# Side-chain requirements of a minibinder against a Fulvivirga carrier domain

The target is a carrier domain-containing protein from Fulvivirga, and the sequence used here may represent a single domain of it. The binding site is a largely helical, hydrophobic surface, bordered by loops and a few charged side chains. The binder is a 63-residue minibinder that faces this surface mainly with its second helix.

Target sequence: MNITDNKKMTEVNPEINNQVVAFISAHTGIDEIDEHENIFESGLVNSLFAIELMTFIEKQFNIKVTIQDLSLDTFSTISKINEFVTAKMTSNV

Starting binder: SPEEERIIAEVERRAKGADLEEQRLIIFDAIFEQMIAAINPRKKPEAERIIRRLKRLHEKYVQ

Modelled complex:
Amino acid sequence: MNITDNKKMTEVNPEINNQVVAFISAHTGIDEIDEHENIFESGLVNSLFAIELMTFIEKQFNIKVTIQDLSLDTFSTISKINEFVTAKMTSNV
Amino acid sequence: SPEEERIIAEVERRAKGADLEEQRLIIFDAIFEQMIAAINPRKKPEAERIIRRLKRLHEKYVQ
Repeated sequence: MNITDNKKMTEVNPEINNQVVAFISAHTGIDEIDEHENIFESGLVNSLFAIELMTFIEKQFNIKVTIQDLSLDTFSTISKINEFVTAKMTSNV
Repeated sequence: SPEEERIIAEVERRAKGADLEEQRLIIFDAIFEQMIAAINPRKKPEAERIIRRLKRLHEKYVQ
């Protein structure tokens, strides 16, 4: 893989995935959640829970979700949430 | 549309008298609802219009 022309190997923080999965699992009762599955299209997360999930993420990772961050893509999967959280934590430093 | 106007008016009613953080959550909840509606291609154009209006409404309360 060419590091100079590819998206860089970002530091994936597995604790982000683990904590987000645990929160969703606690809410849904589902133990195995594919990190690439769209959590809204599957019905795993509805609008009421989406706010609880967002609030959990803000508190757990000490970040703030802005109006500009809200898109279907940003929160569509656990993997996308990890990317979002990582980016927010990095830019805040 | 009349449904669009009802949704915006309801959000404004809920946000009235709420503090800034509660206003933010009320508006974000409405945006998430429309983001989910936009998964349906038939609803997507209206949902995107409602989202744009909700974002403008949020700016009124933040300012």

On the target, F40, A50, I51, M54, I67, L70, L72 and F75 supply the nonpolar surface, while E41, N46, S47, E58, K64 and S71 add polar groups. Each variant is made from the best binder so far, called the incumbent, and is compared with it. All structures and outcomes come from a structural model, so they are plausible predictions that no measurement has confirmed.

## F28L

Binder F28, on helix 2, lies against target M54, V65, T66, I67 and L70. Replacing it with leucine is expected to leave affinity about the same, and the starting design remains the incumbent. Leucine keeps target M54, I67 and L70, while binder I27 gains target I67 and binder A38 and K44 reach target L72. These additions may offset the smaller side chain and the contacts lost by binder F32 and M35.

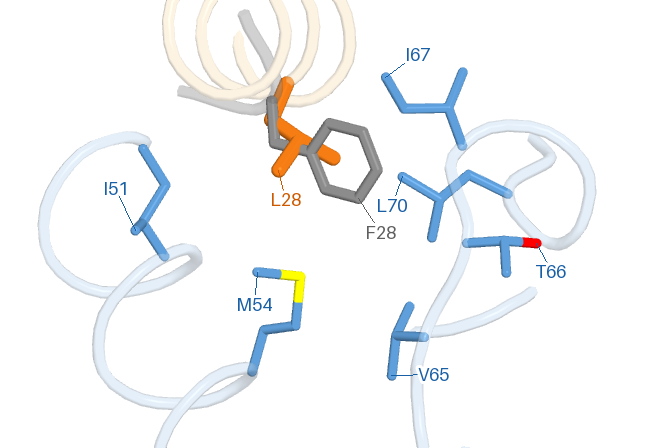
F28L, with the old side chain in gray, the new one in orange, and target I51, M54, V65, T66, I67 and L70 in blue. Throughout, dashed lines are the polar contacts of just the one model drawn; the text goes by what most predictions agree on, which may be fewer bonds.

## E33T

This edit puts threonine in place of binder E33, a helix 2 residue resting on target S47. No appreciable change in affinity is expected, and the edit is not kept. Threonine only grazes S47, which suggests that the glutamate's contact and charge contribute little.

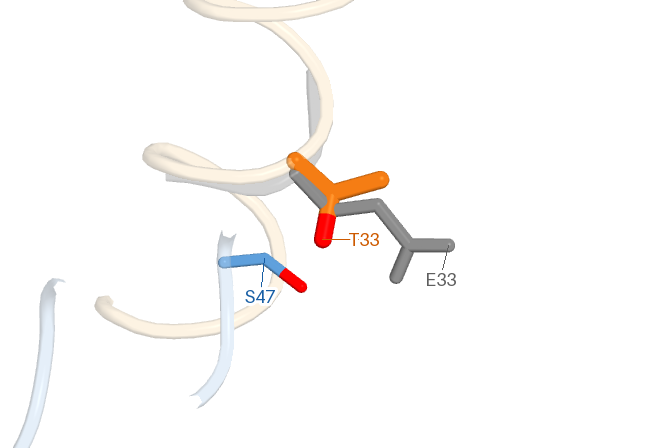
E33T beside target S47.

## R24N + K55T

Binder R24, on helix 2, forms a salt bridge with target E58, hydrogen-bonds to the backbone of target V65, and lies against target K64 despite their shared charge. Binder K55, on helix 3, touches target I67. Together the edits are expected to reduce affinity, so the incumbent stands. Threonine still meets I67, but asparagine has no lasting partner. Loss of the arginine's polar interactions is the likelier cause, although neither edit is tested alone.

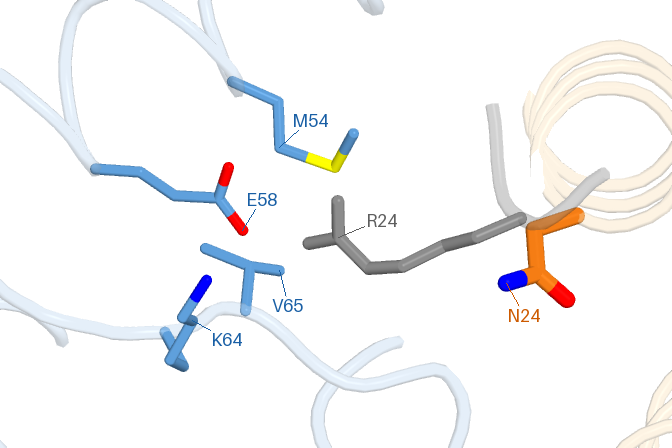
R24N with target M54, E58, K64 and V65.

## I39R

Binder I39, far along helix 2, contacts target F40 and E41. With arginine here, expected affinity is essentially unchanged, and isoleucine stays. Arginine touches E41 without forming a salt bridge and gives up F40. A new hydrogen bond between binder D29 and target S47 may help to balance the lost packing.

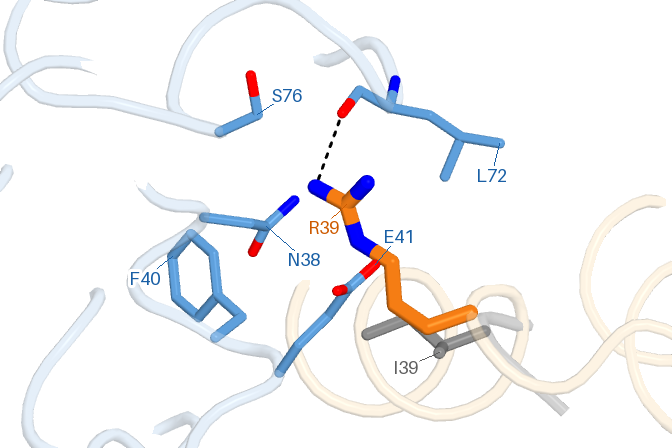
I39R among target N38, F40, E41, L72 and S76.

## I31V + K55L

Binder I31, on helix 2, touches target I67 and L70, and binder K55 also meets I67. The variant is expected to reduce affinity and is set aside. Leucine preserves the I67 contact, whereas valine, one carbon smaller than isoleucine, retains only L70. Thinner packing around I67 could be responsible, as could removal of the lysine's charge.

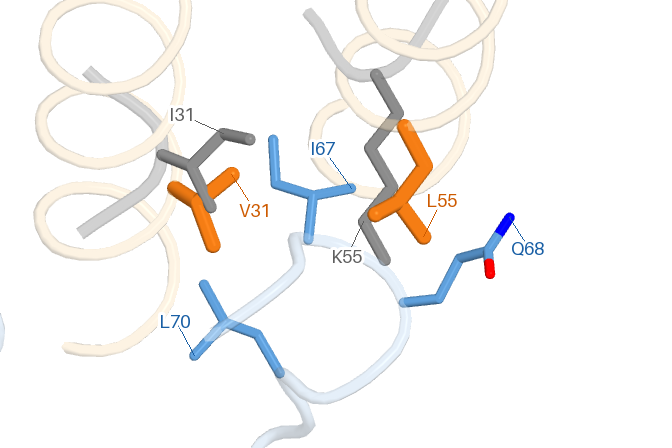
I31V and K55L near target I67, Q68 and L70.

## A15V + I39L

Binder A15 sits on helix 1 without a steady target partner, while binder I39 meets target F40 and E41. This pair is expected to enhance affinity, and both edits pass into the new incumbent. Valine likewise makes no steady contact, but leucine adds target L72 to F40 and E41. Its different branching plausibly lets it span the two hydrophobic residues, though an effect of valine within the binder cannot be excluded.

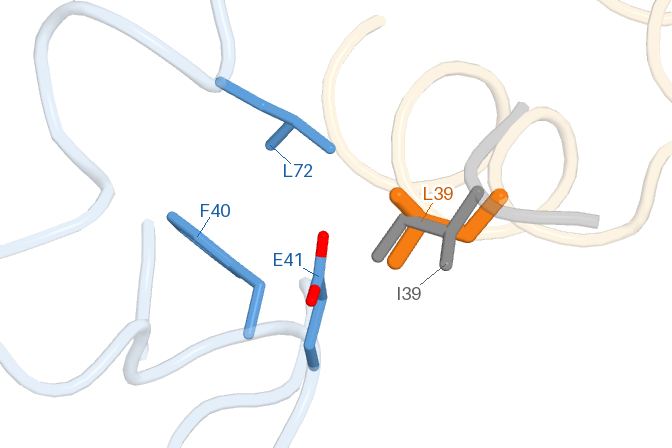
I39L with target F40, E41 and L72.

## R24Q + L39F

In the incumbent, binder R24 engages target E58, K64 and V65, and binder L39 spans target F40, E41 and L72. A large reduction in affinity is expected from these edits, and neither is retained. Glutamine holds none of the arginine's contacts, and phenylalanine exchanges target L72 for N38. Weakening both ends of the helix 2 contact surface at once may explain the size of the effect.

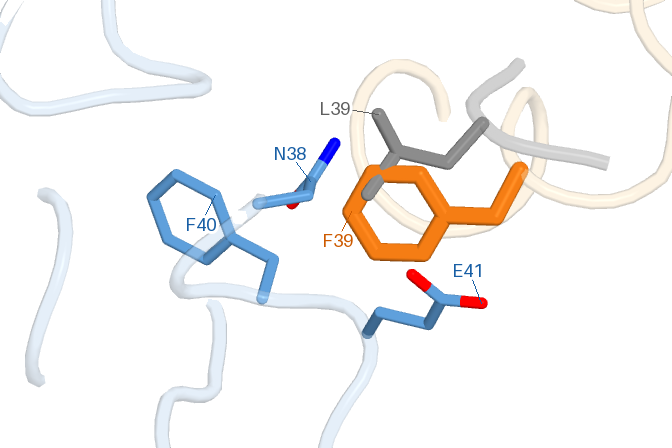
L39F near target N38, F40 and E41, with the old binder laid onto the new pose.

## F32M + K55R

Binder F32, in the middle of the helix 2 face, now sits among target S47, A50, I51, L70 and F75, while binder K55 touches target I67. The combination is expected to reduce affinity sharply, leaving the incumbent in place. Methionine reaches only A50 and L70. Arginine keeps I67 and adds a hydrogen bond to the backbone of L70. A flexible chain probably fills this hydrophobic hollow less well than a broad ring, although the two edits are not separated.

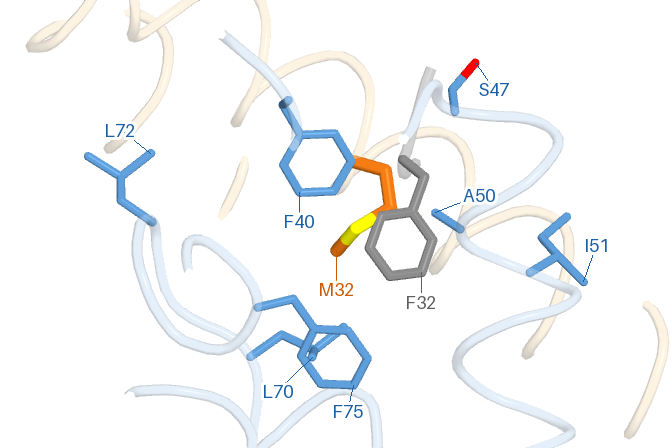
F32M amid target F40, S47, A50, I51, L70, L72 and F75.

## F28I + L39F

These edits alter binder F28, which covers target M54, V65, T66, I67 and L70, and binder L39, which meets target F40, E41 and L72. Expected affinity falls steeply, and the variant is dropped. Isoleucine gains target I51 but leaves the loop residues V65 and T66, while the new phenylalanine again trades target L72 for N38. Both replacements are hydrophobic, so shape appears to matter beyond nonpolar character.

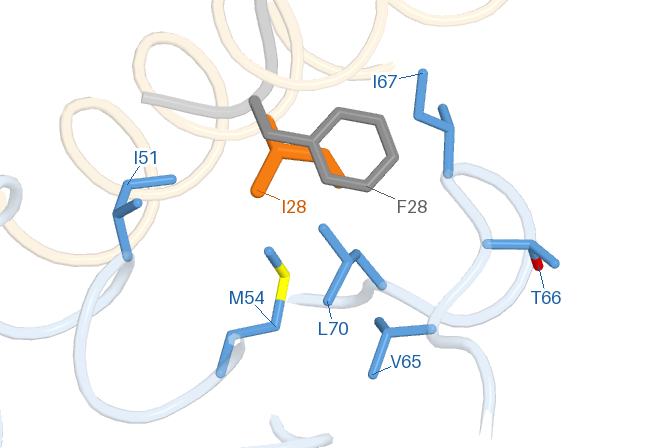
F28I with target I51, M54, V65, T66, I67 and L70.

## L25A

Binder L25, on helix 2, only brushes target I51, M54 and T55. Shortening it to alanine is expected to reduce affinity, so leucine is retained. Alanine has no persistent target contact, and binder F28 loses target V65. The leucine may shelter the edge of the hydrophobic patch or support the ring one helical turn away.

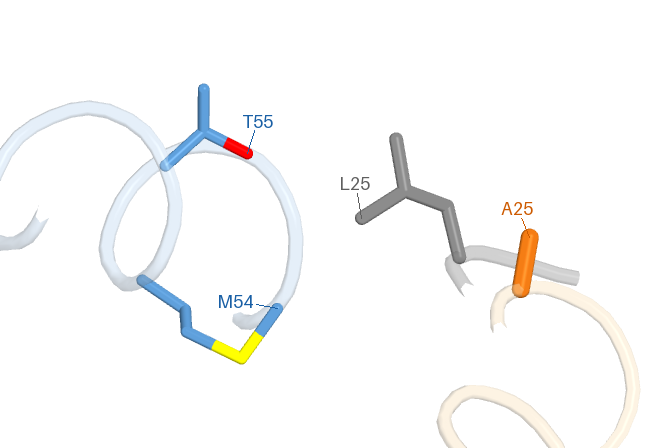
L25A opposite target M54 and T55.

## F32H + E33D

Binder F32 contacts target S47, A50, I51, L70 and F75, and its neighbour E33 now skims S47. The paired edits are expected to reduce affinity greatly and are discarded. Histidine retains only A50, while aspartate forms a hydrogen bond to S47. Since position 33 tolerated threonine, the likelier cause is the smaller, more polar ring at position 32, which is poorly suited to nonpolar surroundings.

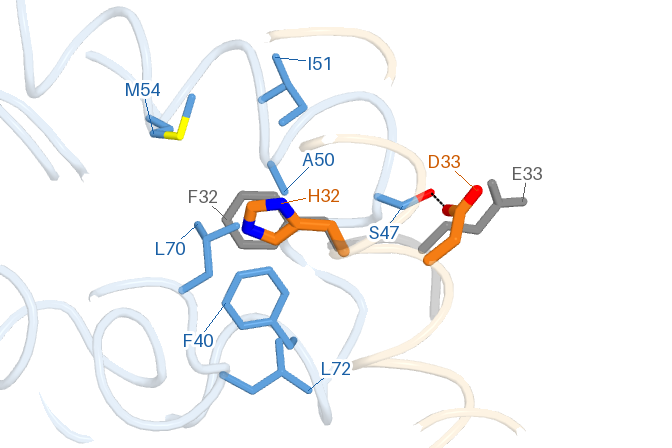
F32H and E33D with target F40, S47, A50, I51, M54, L70 and L72.

## L25K + K55H

Binder L25 lies lightly against target I51, M54 and T55, and binder K55 against target I67. Changing both is expected to reduce affinity, and the incumbent is unchanged. The new lysine makes only glancing contact with I51, while histidine maintains I67. As with L25A, the result fits a preference for nonpolar bulk at position 25, though histidine may share responsibility.

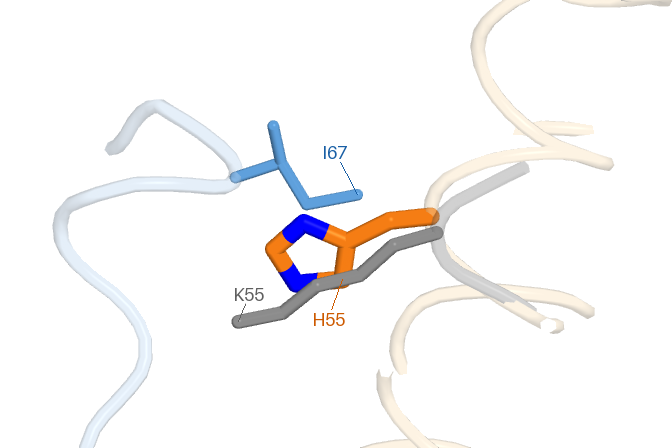
K55H beside target I67.

## M35Q

Binder M35, on helix 2, rests on target L70, S71 and L72. Glutamine at this position is expected to enhance affinity, and the variant becomes the incumbent. It stays against S71 and L72 and forms hydrogen bonds to the backbone of L70 and L72. An amide can both donate and accept hydrogen bonds, so it probably satisfies backbone groups that methionine could only cover. Binder D29 also gains a hydrogen bond to target S47, and binder I36 reaches target L72.

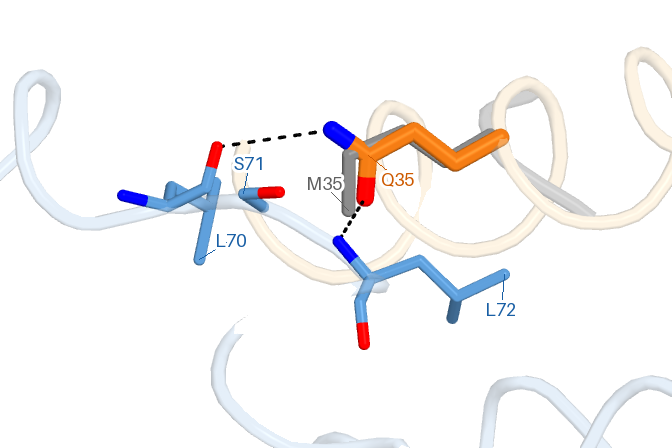
M35Q alongside target L70, S71 and L72.

## F28E + Q35M

Here glutamate replaces binder F28, which touches target M54, V65, I67 and L70, and methionine replaces binder Q35, which bonds to the backbone of target L70 and L72. Affinity is expected to drop substantially, and neither edit is carried forward. Glutamate scarcely meets M54, I67 and L70, and the backbone hydrogen bonds of binder positions 24 and 35 disappear. Placing a charge against a nonpolar surface probably compounds the cost of undoing M35Q.

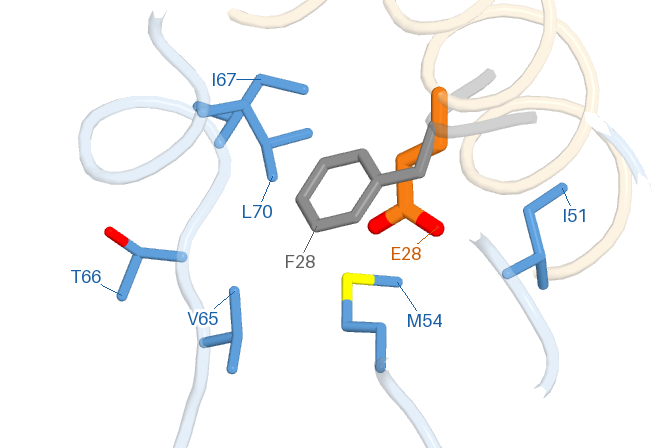
F28E facing target I51, M54, V65, T66, I67 and L70.

## L39F

Binder L39, in contact with target F40, E41 and L72, is now changed to phenylalanine alone. The edit is expected to reduce affinity, and leucine stays. The ring touches the same residues, so the contacts do not explain the result, though its bulk may fit less comfortably. The milder loss here suggests that R24Q and F28I added to the cost of the earlier pairs, albeit in a different incumbent.

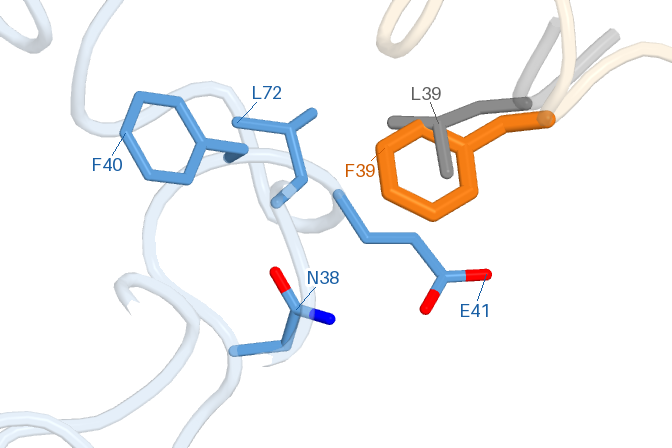
L39F with target N38, F40, E41 and L72.

## I36P

Binder I36, on helix 2, nestles against target F40, N46, S47 and L72. Proline is expected to reduce affinity severely and is not adopted. It makes no stable target contact, binder Q35 loses its hydrogen bond to target L70, and binder L39 leaves target F40. Proline lacks the backbone amide hydrogen that a helix needs, so local distortion probably adds to the loss of packing.

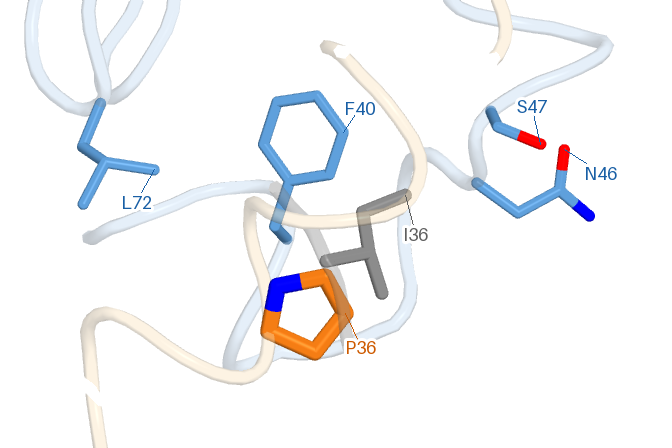
I36P near target F40, N46, S47 and L72.

## F28L

Leucine again replaces binder F28, which in this incumbent contacts target M54, V65, I67 and L70. This time the edit is expected to reduce affinity greatly, and phenylalanine is kept. Leucine loses V65, binder R24 no longer lies against target K64, and binder D29 and F32 both lose target S47. The gains at binder I27, A38 and K44 seen with the first F28L variant do not recur. That may explain the difference, and it suggests that tolerance of an edit depends on the surrounding sequence.

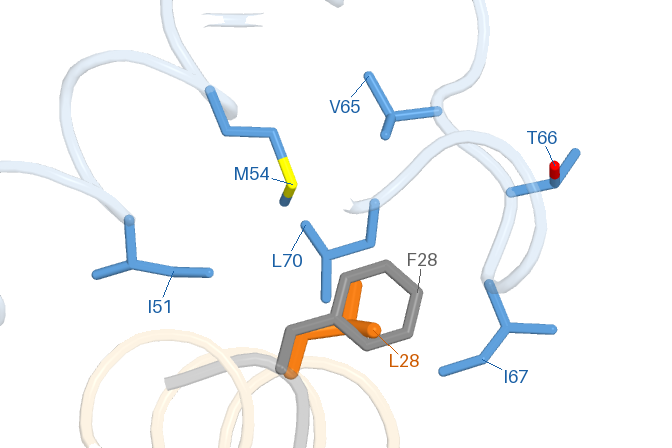
F28L among target I51, M54, V65, T66, I67 and L70.

## The final design and what the target favors

The best design overall carries A15V + M35Q + I39L. Together these edits are expected to enhance affinity greatly over the starting binder, and the interface is predicted with confidence.

Final binder: SPEEERIIAEVERRVKGADLEEQRLIIFDAIFEQQIAALNPRKKPEAERIIRRLKRLHEKYVQ

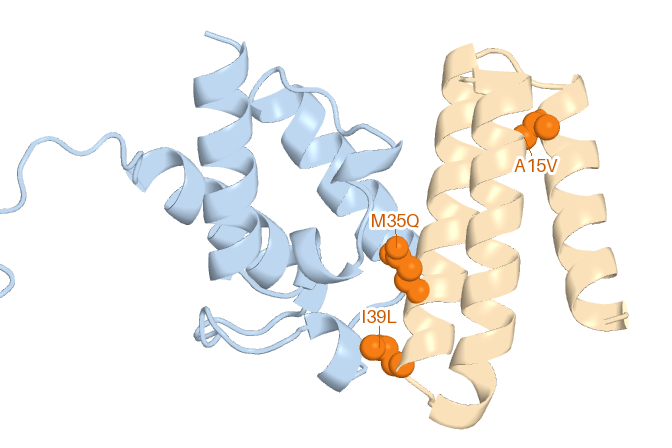
The final complex, with the target in pale blue, the binder in pale orange, and the side chains changed by A15V, M35Q and I39L as orange spheres.

The predictions favor a helix with a hydrophobic centre flanked by specific polar contacts. Binder F28 and F32 provide broad aromatic surfaces for the patch around target I51, M54 and L70, and binder I36 extends the packing toward target F40 and L72. At binder position 39, leucine is the preferred side chain among those tried, reaching both F40 and L72. Binder L25 and I31 appear to support this face. On helix 3, binder K55 and H58 touch target I67, but neither is tested in isolation.

The favored polar contacts are a long, positive arginine at binder position 24, reaching target E58 and the V65 backbone, and a glutamine at position 35, bonding to the backbone of target L70 and L72. Binder position 33 seems more permissive. The predictions argue against smaller, polar or charged replacements for the two phenylalanines, shorter neutral residues at position 24, alanine or lysine at 25, phenylalanine at 39, and proline within the binding helix.